Recognition of a CSD domain-containing protein by an antibody Fv

The site on this CSD domain-containing protein posed a mixed chemical problem. Its strands carried tryptophan and phenylalanine side chains, while lysines and acidic residues lay in both the strands and the adjoining loops. A binder had to cover nonpolar rings and accommodate charges of both signs, which are costly to remove from water without a partner.

Target sequence: MSEGTVKWFNKKKNFGFIESEGQEDIFFHGSKIVDHGFFGLQANDRVTFEVRDTPQGRQAVNVKVTGN

Starting Fv, heavy and light variable domains: VH: QVQLVQSGAEVKKPGASVKVSCKASGYTFTNYDMHWVRQAPGQGLEWMGYIRLDKGRALYNEKFRGKATMTSDTSASTAYMELSSLRSDDTAVYYCARSPDGSRAMDYWGQGTTVTVSS VL: DIVMTQSPSTLSASVGDRVTITCKASQDVVELLAWYQQKPGKAPKLLISDGDERQSGVPSRFSGSGSGTEFTLTISSLQPDDFATYFCQQLMSVPFTFGQGTKLEIK

The two are predicted to dock like this:
């Protein structure tokens, strides 16, 4: 399980990137958010996630907002 | 007003190195990533890598690992790219370009720096 | 690496024509695709980000569409200023590869 901070999330396009210490930004699709808070996922939200290696590259799944 | 001004053209012999500078103005330098893109004469565009200016950490296209070194000087709002062990096929125009938070697309580009490597 | 293939490589057209340039990705890039315009001796200029987001100051005759593996750039009524080379770029996975370019020529 990994921790990071939402760098940005585009609600219209339904994808974003998570910034994590010592790693490049990790793509996630909005369909992989399992807990996003009342108004949806926002920049600077702290999250936990799992990294899945796919043919399209590394992606975050099971994205959950943690306590701010 | 956003501006990226690159250092002037360079003529080098094979085996030398060159350091291209890219001075930014008109925006908060560390809020953007800086990319480097090359274009050989008559050819298309080739992405070389970027540097995260808030952390000073670069990520390279593997093709250029060991050839290119990307650095920055935050106090001077300047990004640098050094090319080592130059060969004639390194002859190209080299661009710096920034990308904003919320997008990876390169919205402003430097004017380009021509590096010519000839014996 | 994700290979970006543009078609056609060269396109001849007249002022007032509607033109379409296609960019195909070897892998799914979601909507992370940009279109650039480049004129001889000049740096590229960003036209479209995220597949369809026209940049400020870009004329409304330019539009982008597509997602996944196939994207198009359309110029609805070609103007003299539009004769240039056009590049797509995927921004999903490092390295952020460009298409080989489409040269749009007069006549």
């Amino acid at each position: 399980m990994s921790e990071g901070t939402v760098k940005w999330f585009n609600k219209k396009k339904n994808f974003g990137f998570i910034e994590s210490e010592g790693q490049e930004d990790i793509f996630f699709h909005g369909s992989k958010i399992v807990d996003h808070g009342f108004f949806g996922l926002q920049a600077n939200d702290r999250v936990t996630f799992e990294v899945r290696d796919t043919p399209q590259g590394r992606q975050a799944v099971n994205v959950k907002v943690t306590g701010n | 007003q956003v501006q990226l001004v690159q250092s002037g053209a360079e003529v080098k012999k094979p085996g030398a190195s060159v350091k291209v500078s890219c001075k930014a103005s008109g925006y908060t330098f560390t809020n953007y990533d800086m990319h480097w893109v090359r274009q050989a004469p008559g050819q298309g565009l080739e992405w070389m890598g970027y540097i995260r200016l808030d952390k000073g950490r670069a990520l390279y296209n593997e093709k250029f690992r060991g050839k290119a070194t990307m650095t920055s000087d935050t106090s001077a709002s300047t990004a640098y790219m050094e090319l080592s062990s130059l060969r004639s096929d390194d002859t190209a125009v080299y661009y710096c370009a920034r990308s904003p938070d919320g997008s990876r697309a390169m919205d402003y580009w430097g004017q380009g720096t021509t590096v010519t490597v000839s014996s | 690496d994700i290979v970006m293939t543009q078609s056609p490589s060269t396109l001849s057209a007249s002022v007032g024509d509607r033109v379409t340039i296609t960019c195909k990705a070897s892998q799914d890039v979601v909507e992370l695709l940009a279109w650039y315009q480049q004129k001889p001796g000049k740096a590229p200029k960003l036209l479209i980000s995220d597949g369809d987001e026209r940049q400020s100051g870009v004329p409304s005759r330019f539009s982008g569409s597509g997602s996944g593996t196939e994207f198009t750039l359309t110029i609805s009524s070609l103007q003299p200023d539009d004769f240039a080379t056009y590049f797509c770029q995927q921004l999903m996975s490092v390295p952020f590869t460009f298409g080989q370019g489409t040269k749009l020529e007069i006549k």

All structures and binding effects described here were predicted by computation, and none was measured. Numbering is sequential along each chain and follows no antibody convention, and binder residues are marked heavy or light. Each mutant was made from, and compared with, the parent sequence, meaning the best design up to that point.

1. Heavy L59I changed a CDR-H2 leucine that rested against target E24. The mutant scored level with the parent sequence and was not kept. Isoleucine made no persistent contact with the target, which suggested that the contact with E24 contributed little.

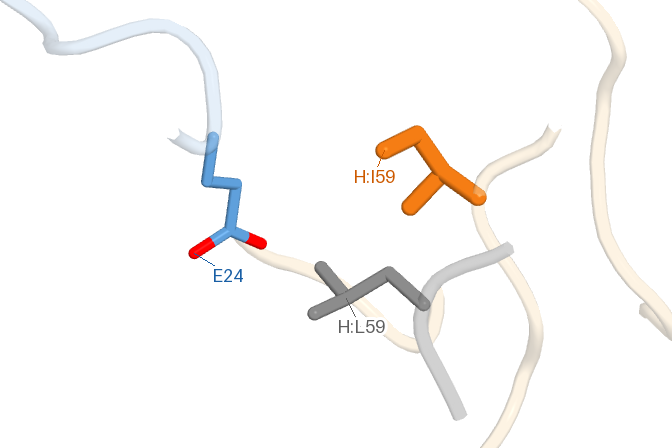
Heavy L59I beside target E24, with the old side chain in gray, the new one in orange and the target residue in blue. In every panel, a dashed line is a polar contact in that particular model; the discussion ignores those that don't recur across predictions.

2. Heavy G102N added a side chain to a CDR-H3 glycine that only grazed target W8. The substitution was predicted to stabilize the complex and was carried forward. Asparagine touched W8 just as lightly, so the contacts did not explain the gain. Replacing a flexible glycine may have favored a useful loop conformation.

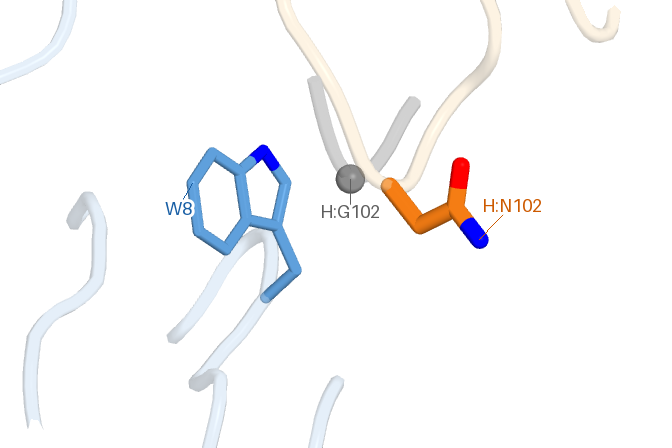
Heavy G102N with target W8.

3. Heavy S103L replaced the next residue, a serine also at the fringe of target W8. It scored below the parent sequence, and serine stayed. The mutant could not be placed reliably on the target, so crowding by the larger leucine was only a possible cause.

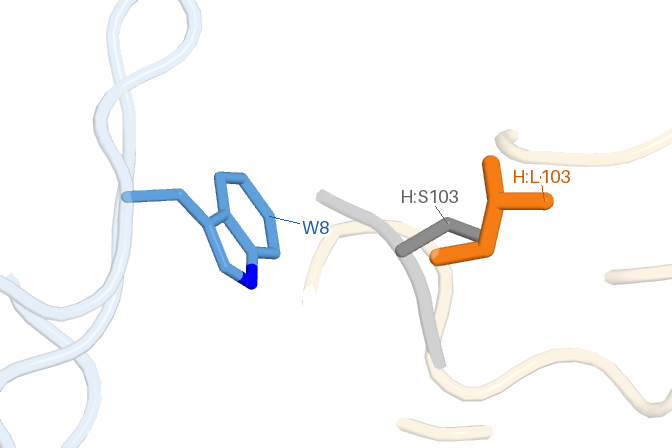
Heavy S103L with target W8.

4. Heavy R104K exchanged the CDR-H3 arginine lying against target F17 for another cation. The change was predicted to destabilize the complex greatly and was discarded. No dependable binding geometry emerged. Positive charge alone appeared insufficient, perhaps because the flat guanidinium group suited the aromatic ring better than the compact amine of lysine did.

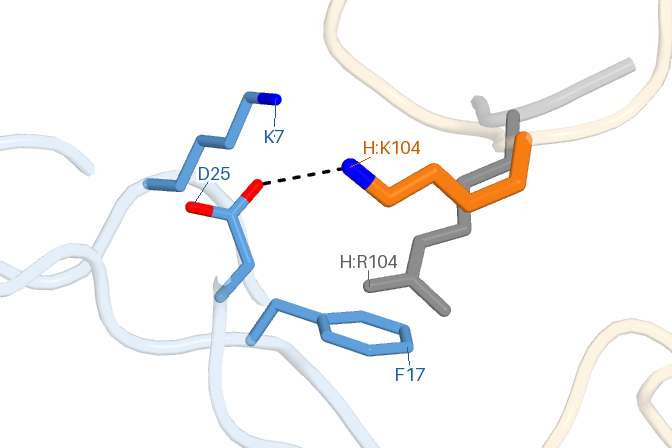
Heavy R104K with target K7, F17 and D25.

5. Light V30F enlarged a CDR-L1 valine in contact with target F15 and F27. Predicted stability was essentially unchanged, and valine was retained. The new ring met target F27 and H29, while light E31 gained packing against target K13 and light M92 against target Q56. However, light D28 lost its hold on Q56, and heavy D33 lost its salt bridge to target K7. The gains and losses may have cancelled.

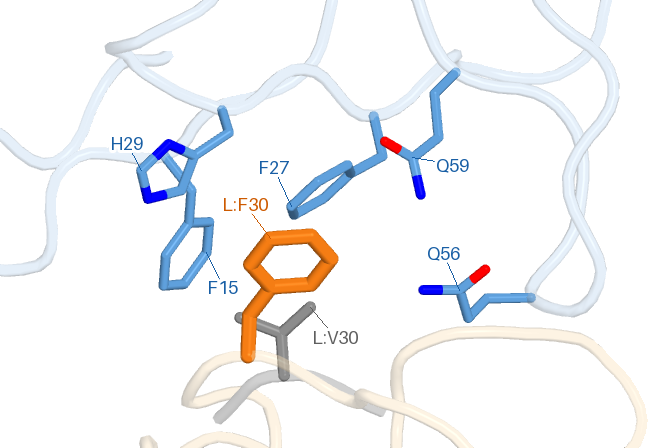
Light V30F with target F15, F27, H29, Q56 and Q59.

6. Heavy L59P put proline in place of the leucine next to target E24. The mutant scored about the same as the parent sequence and was not adopted. Proline still touched E24. Elsewhere, heavy D54 no longer sat close to target E19, and packing was lost between light V30 and target F15 and between light D50 and target K13. Like isoleucine, proline suggested that this position was tolerant.

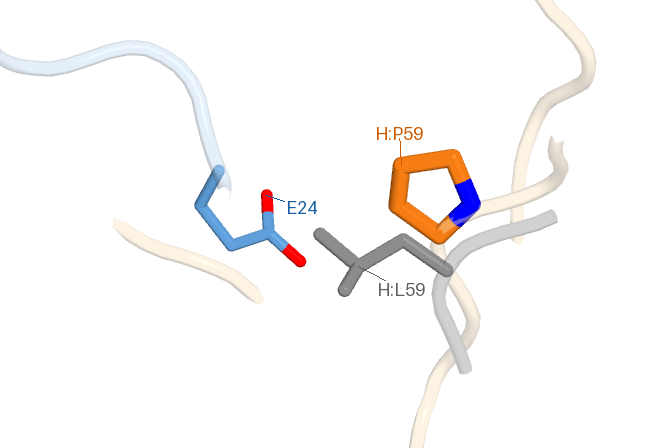
Heavy L59P with target E24.

7. Heavy D54Y replaced a CDR-H2 aspartate that lay near another carboxylate, that of target E19. This mutant scored above the parent sequence and succeeded it. Tyrosine lay against E19 and formed a hydrogen bond with it, and heavy R52 gained packing against target K7. Exchanging a repulsive charge for a neutral hydrogen-bond donor was the likely benefit.

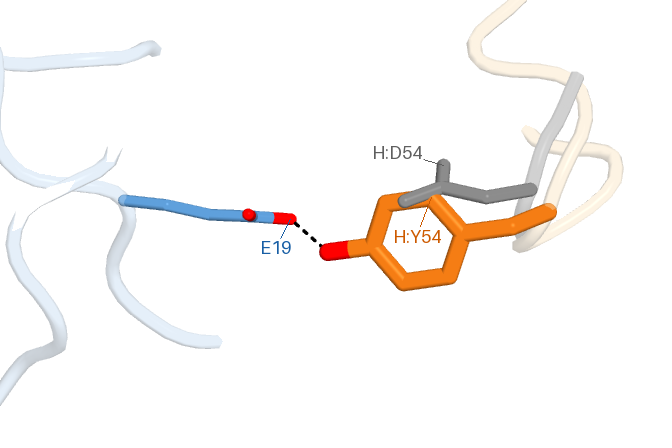
Heavy D54Y with target E19.

8. Heavy R104Q substituted a neutral amide for the arginine on target F17. It scored far below the parent sequence and was dropped. Glutamine nevertheless contacted target W8 and F17 and formed hydrogen bonds to target K7 and W8, so the contacts did not account for the loss. Taken with the lysine mutant, the result suggested a need for arginine's combination of charge, reach and planar shape.

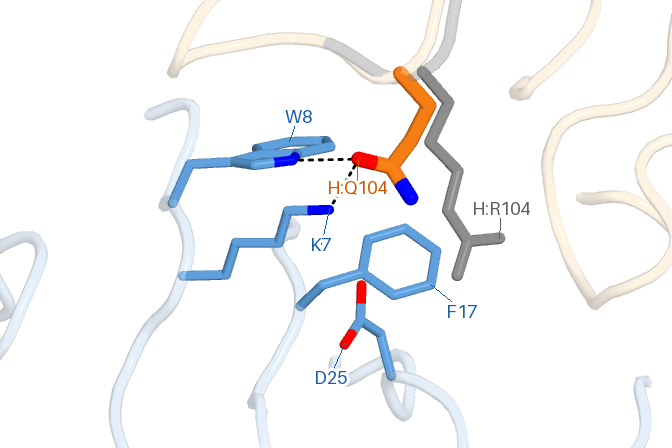
Heavy R104Q with target K7, W8, F17 and D25.

9. Heavy N102E placed an acid where asparagine brushed target W8. A large destabilization was predicted, and asparagine remained. The binding geometry of the mutant was uncertain. A longer, negatively charged side chain may have been poorly accommodated near W8 and the neighboring heavy D101.

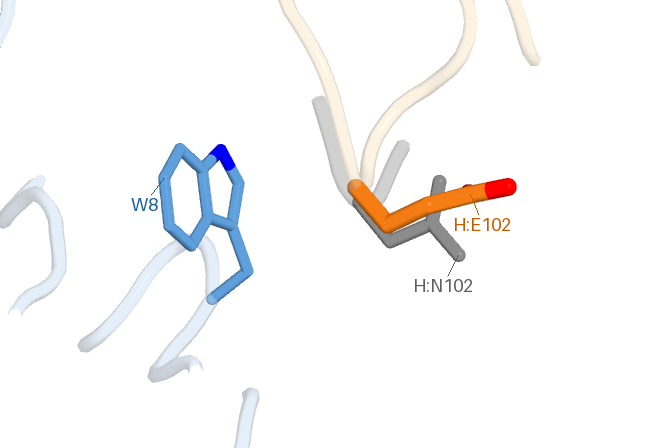
Heavy N102E with target W8.

10. Heavy D101Q neutralized and lengthened a CDR-H3 aspartate in marginal contact with target K7 and W8. The mutant scored far below the parent sequence and was set aside. It gave no reliable model of the complex. The aspartate may have supported the loop's shape or offered a favorable charge near K7, neither of which would require close contact.

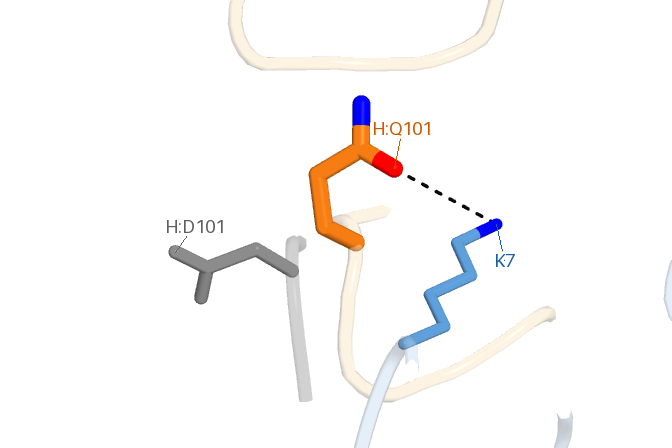
Heavy D101Q with target K7.

11. Heavy D101W introduced an indole at the same position on the edge of target K7 and W8. It was predicted to destabilize the complex, so aspartate was kept. Tryptophan pressed against target K7 and E19 and made a backbone hydrogen bond to W8. Heavy N102 gained packing with W8, while heavy R52 lost its packing with K7. The added contacts may have partly offset the loss of aspartate, since the penalty was smaller than with glutamine.

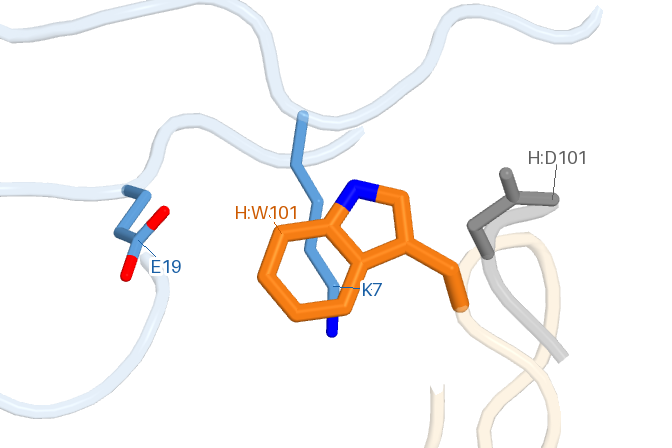
Heavy D101W with target K7 and E19.

12. Heavy Y54F removed the hydroxyl from the tyrosine that lay against target E19 and hydrogen-bonded to it. The mutant scored below the parent sequence, which kept its tyrosine. Phenylalanine held no lasting contact with the target. The hydroxyl therefore seemed to matter in this background, and relief of charge repulsion was probably only part of the earlier gain.

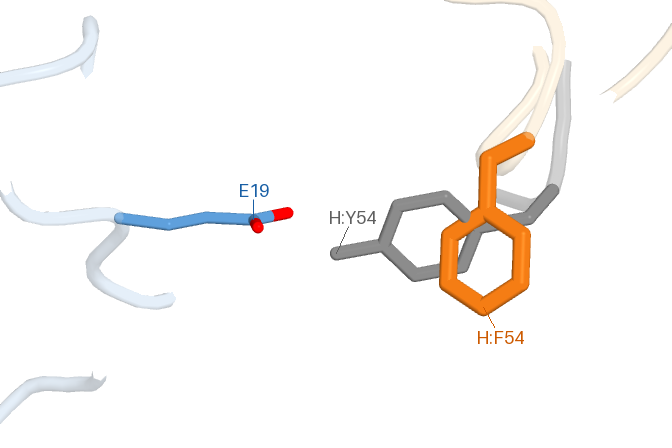
Heavy Y54F with target E19.

13. Light D52E lengthened a CDR-L2 acid that formed a salt bridge with target K13. The predicted effect was neutral, and the parent sequence stood. Glutamate made the same bridge, presumably because the flexible lysine could adjust to either length.

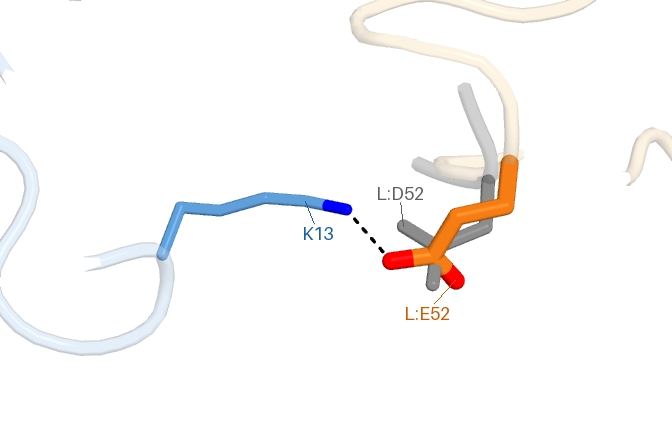
Light D52E with target K13.

14. Heavy K55R altered a CDR-H2 lysine that, in this parent sequence, formed salt bridges with target E19 and E21. The substitution was predicted to destabilize the complex and was not retained. Arginine paired with E21 alone, and heavy R52 lost its packing against target K7. Loss of the bridge to E19 was a plausible cause.

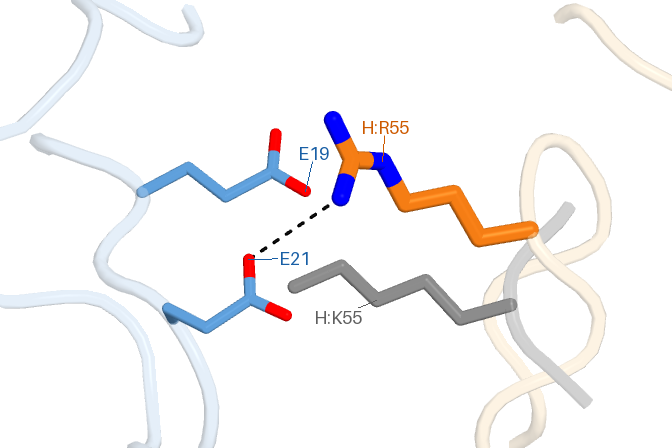
Heavy K55R with target E19 and E21.

15. Heavy K55Y replaced the same partner of target E19 and E21 with an uncharged ring. It scored far below the parent sequence, and lysine again stayed. The mutant's contacts could not be assigned with confidence. A heavier penalty than with arginine was consistent with a need for positive charge beside these glutamates.

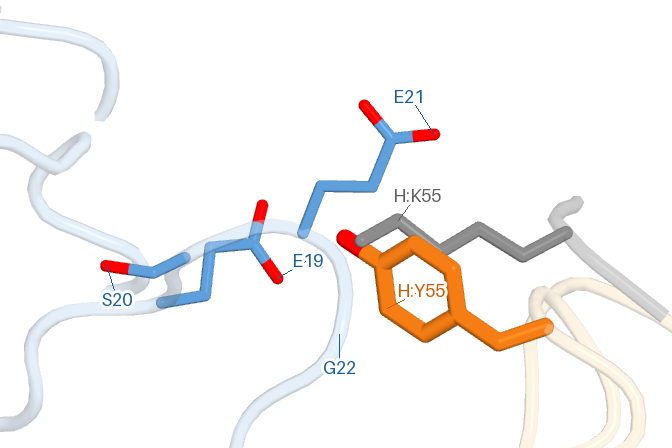
Heavy K55Y with target E19, S20, E21 and G22.

16. Heavy R52F replaced a CDR-H2 arginine that formed salt bridges with target E19 and D25 and lay against the like-charged target K7. The substitution was predicted to stabilize the complex and entered the parent sequence. Phenylalanine rested on K7 and E19. Around it, heavy Y50 gained a hydrogen bond to D25, heavy R57 a salt bridge to E19, and heavy N102 a backbone hydrogen bond to target N10. Heavy Y54 lost contact with E19, and heavy K55 lost its bridge to target E21. The ring probably relieved repulsion with K7 while neighboring residues took over the arginine's acidic partners.

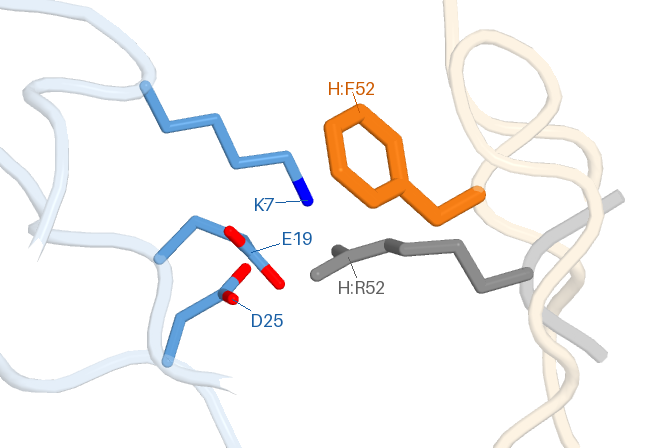
Heavy R52F with target K7, E19 and D25.

17. Heavy D33Q neutralized a CDR-H1 aspartate that paired with target K7 and sat near the like charge of target D25. The mutant scored far below the parent sequence and was rejected. No trustworthy arrangement of the complex was obtained. The salt bridge to K7 was probably worth more here than any relief of repulsion with D25.

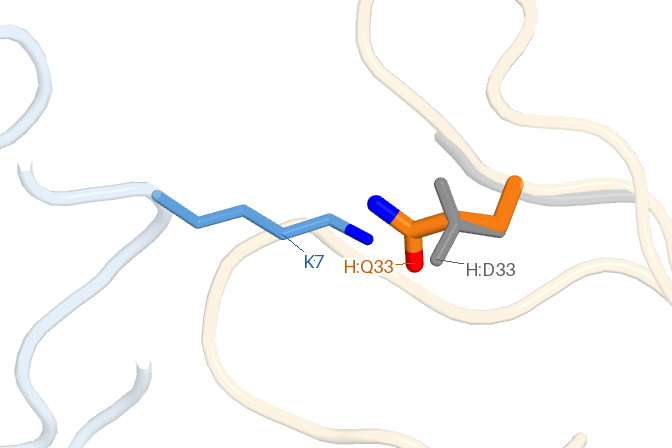
Heavy D33Q, laid onto the pose of the parent sequence, with target K7.

18. Light L32F changed a CDR-L1 leucine nestled against target F15, F17 and F27. It was predicted to destabilize the complex severely, and leucine was retained. Phenylalanine touched the same rings, and heavy Y54 gained contact with target N44. However, light D50 lost its backbone hydrogen bond to target K13 and its packing with F15, and light E53 lost its packing with target K12. The bulkier residue may have displaced CDR-L2 from the target.

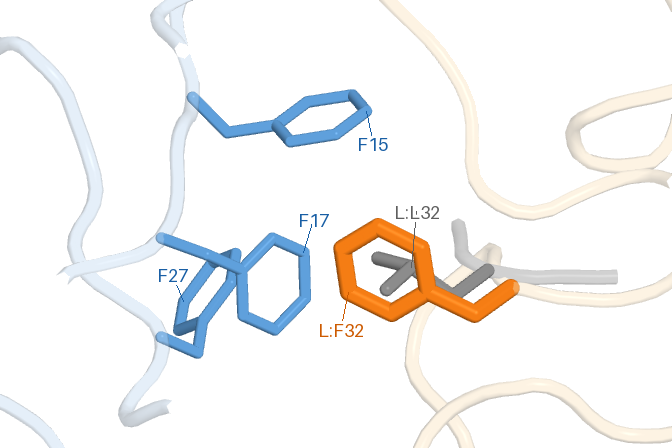
Light L32F with target F15, F17 and F27.

The best design overall carried heavy R52F/D54Y/G102N and an unchanged light chain. It scored far above the starting Fv, and its interface was predicted with confidence.

Final sequence: VH: QVQLVQSGAEVKKPGASVKVSCKASGYTFTNYDMHWVRQAPGQGLEWMGYIFLYKGRALYNEKFRGKATMTSDTSASTAYMELSSLRSDDTAVYYCARSPDNSRAMDYWGQGTTVTVSS VL: DIVMTQSPSTLSASVGDRVTITCKASQDVVELLAWYQQKPGKAPKLLISDGDERQSGVPSRFSGSGSGTEFTLTISSLQPDDFATYFCQQLMSVPFTFGQGTKLEIK

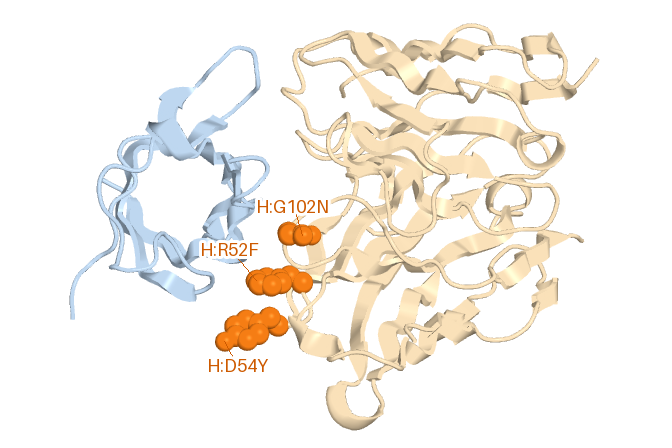
The whole final complex, with the target in pale blue, the binder in pale orange and the side chains that differ from the start as orange spheres.

On the target's aromatic surface, the predictions favored leucine at light 32 against F15, F17 and F27, and arginine at heavy 104 against F17. Near target K7 they favored aspartates at heavy 33 and 101, with phenylalanine preferred to arginine at heavy 52. Target E19 was best served by lysine at heavy 55, joined in the final model by heavy R57. Tyrosine at heavy 54 and asparagine at heavy 102 were the preferred residues among those tried, although the tyrosine's contact with E19 did not persist. Acids at light 31, 52 and 53 paired with target K12 and K13. Of these, only light 52 was varied, and like heavy 59 and light 30 it tolerated change without benefit.

The predictions argued against placing a cation at heavy 52, an acid at heavy 54 or 102, or extra bulk at light 32 or heavy 103. They also disfavored exchanging lysine and arginine at heavy 55 and 104, where the shape of the side chain appeared to matter along with its charge.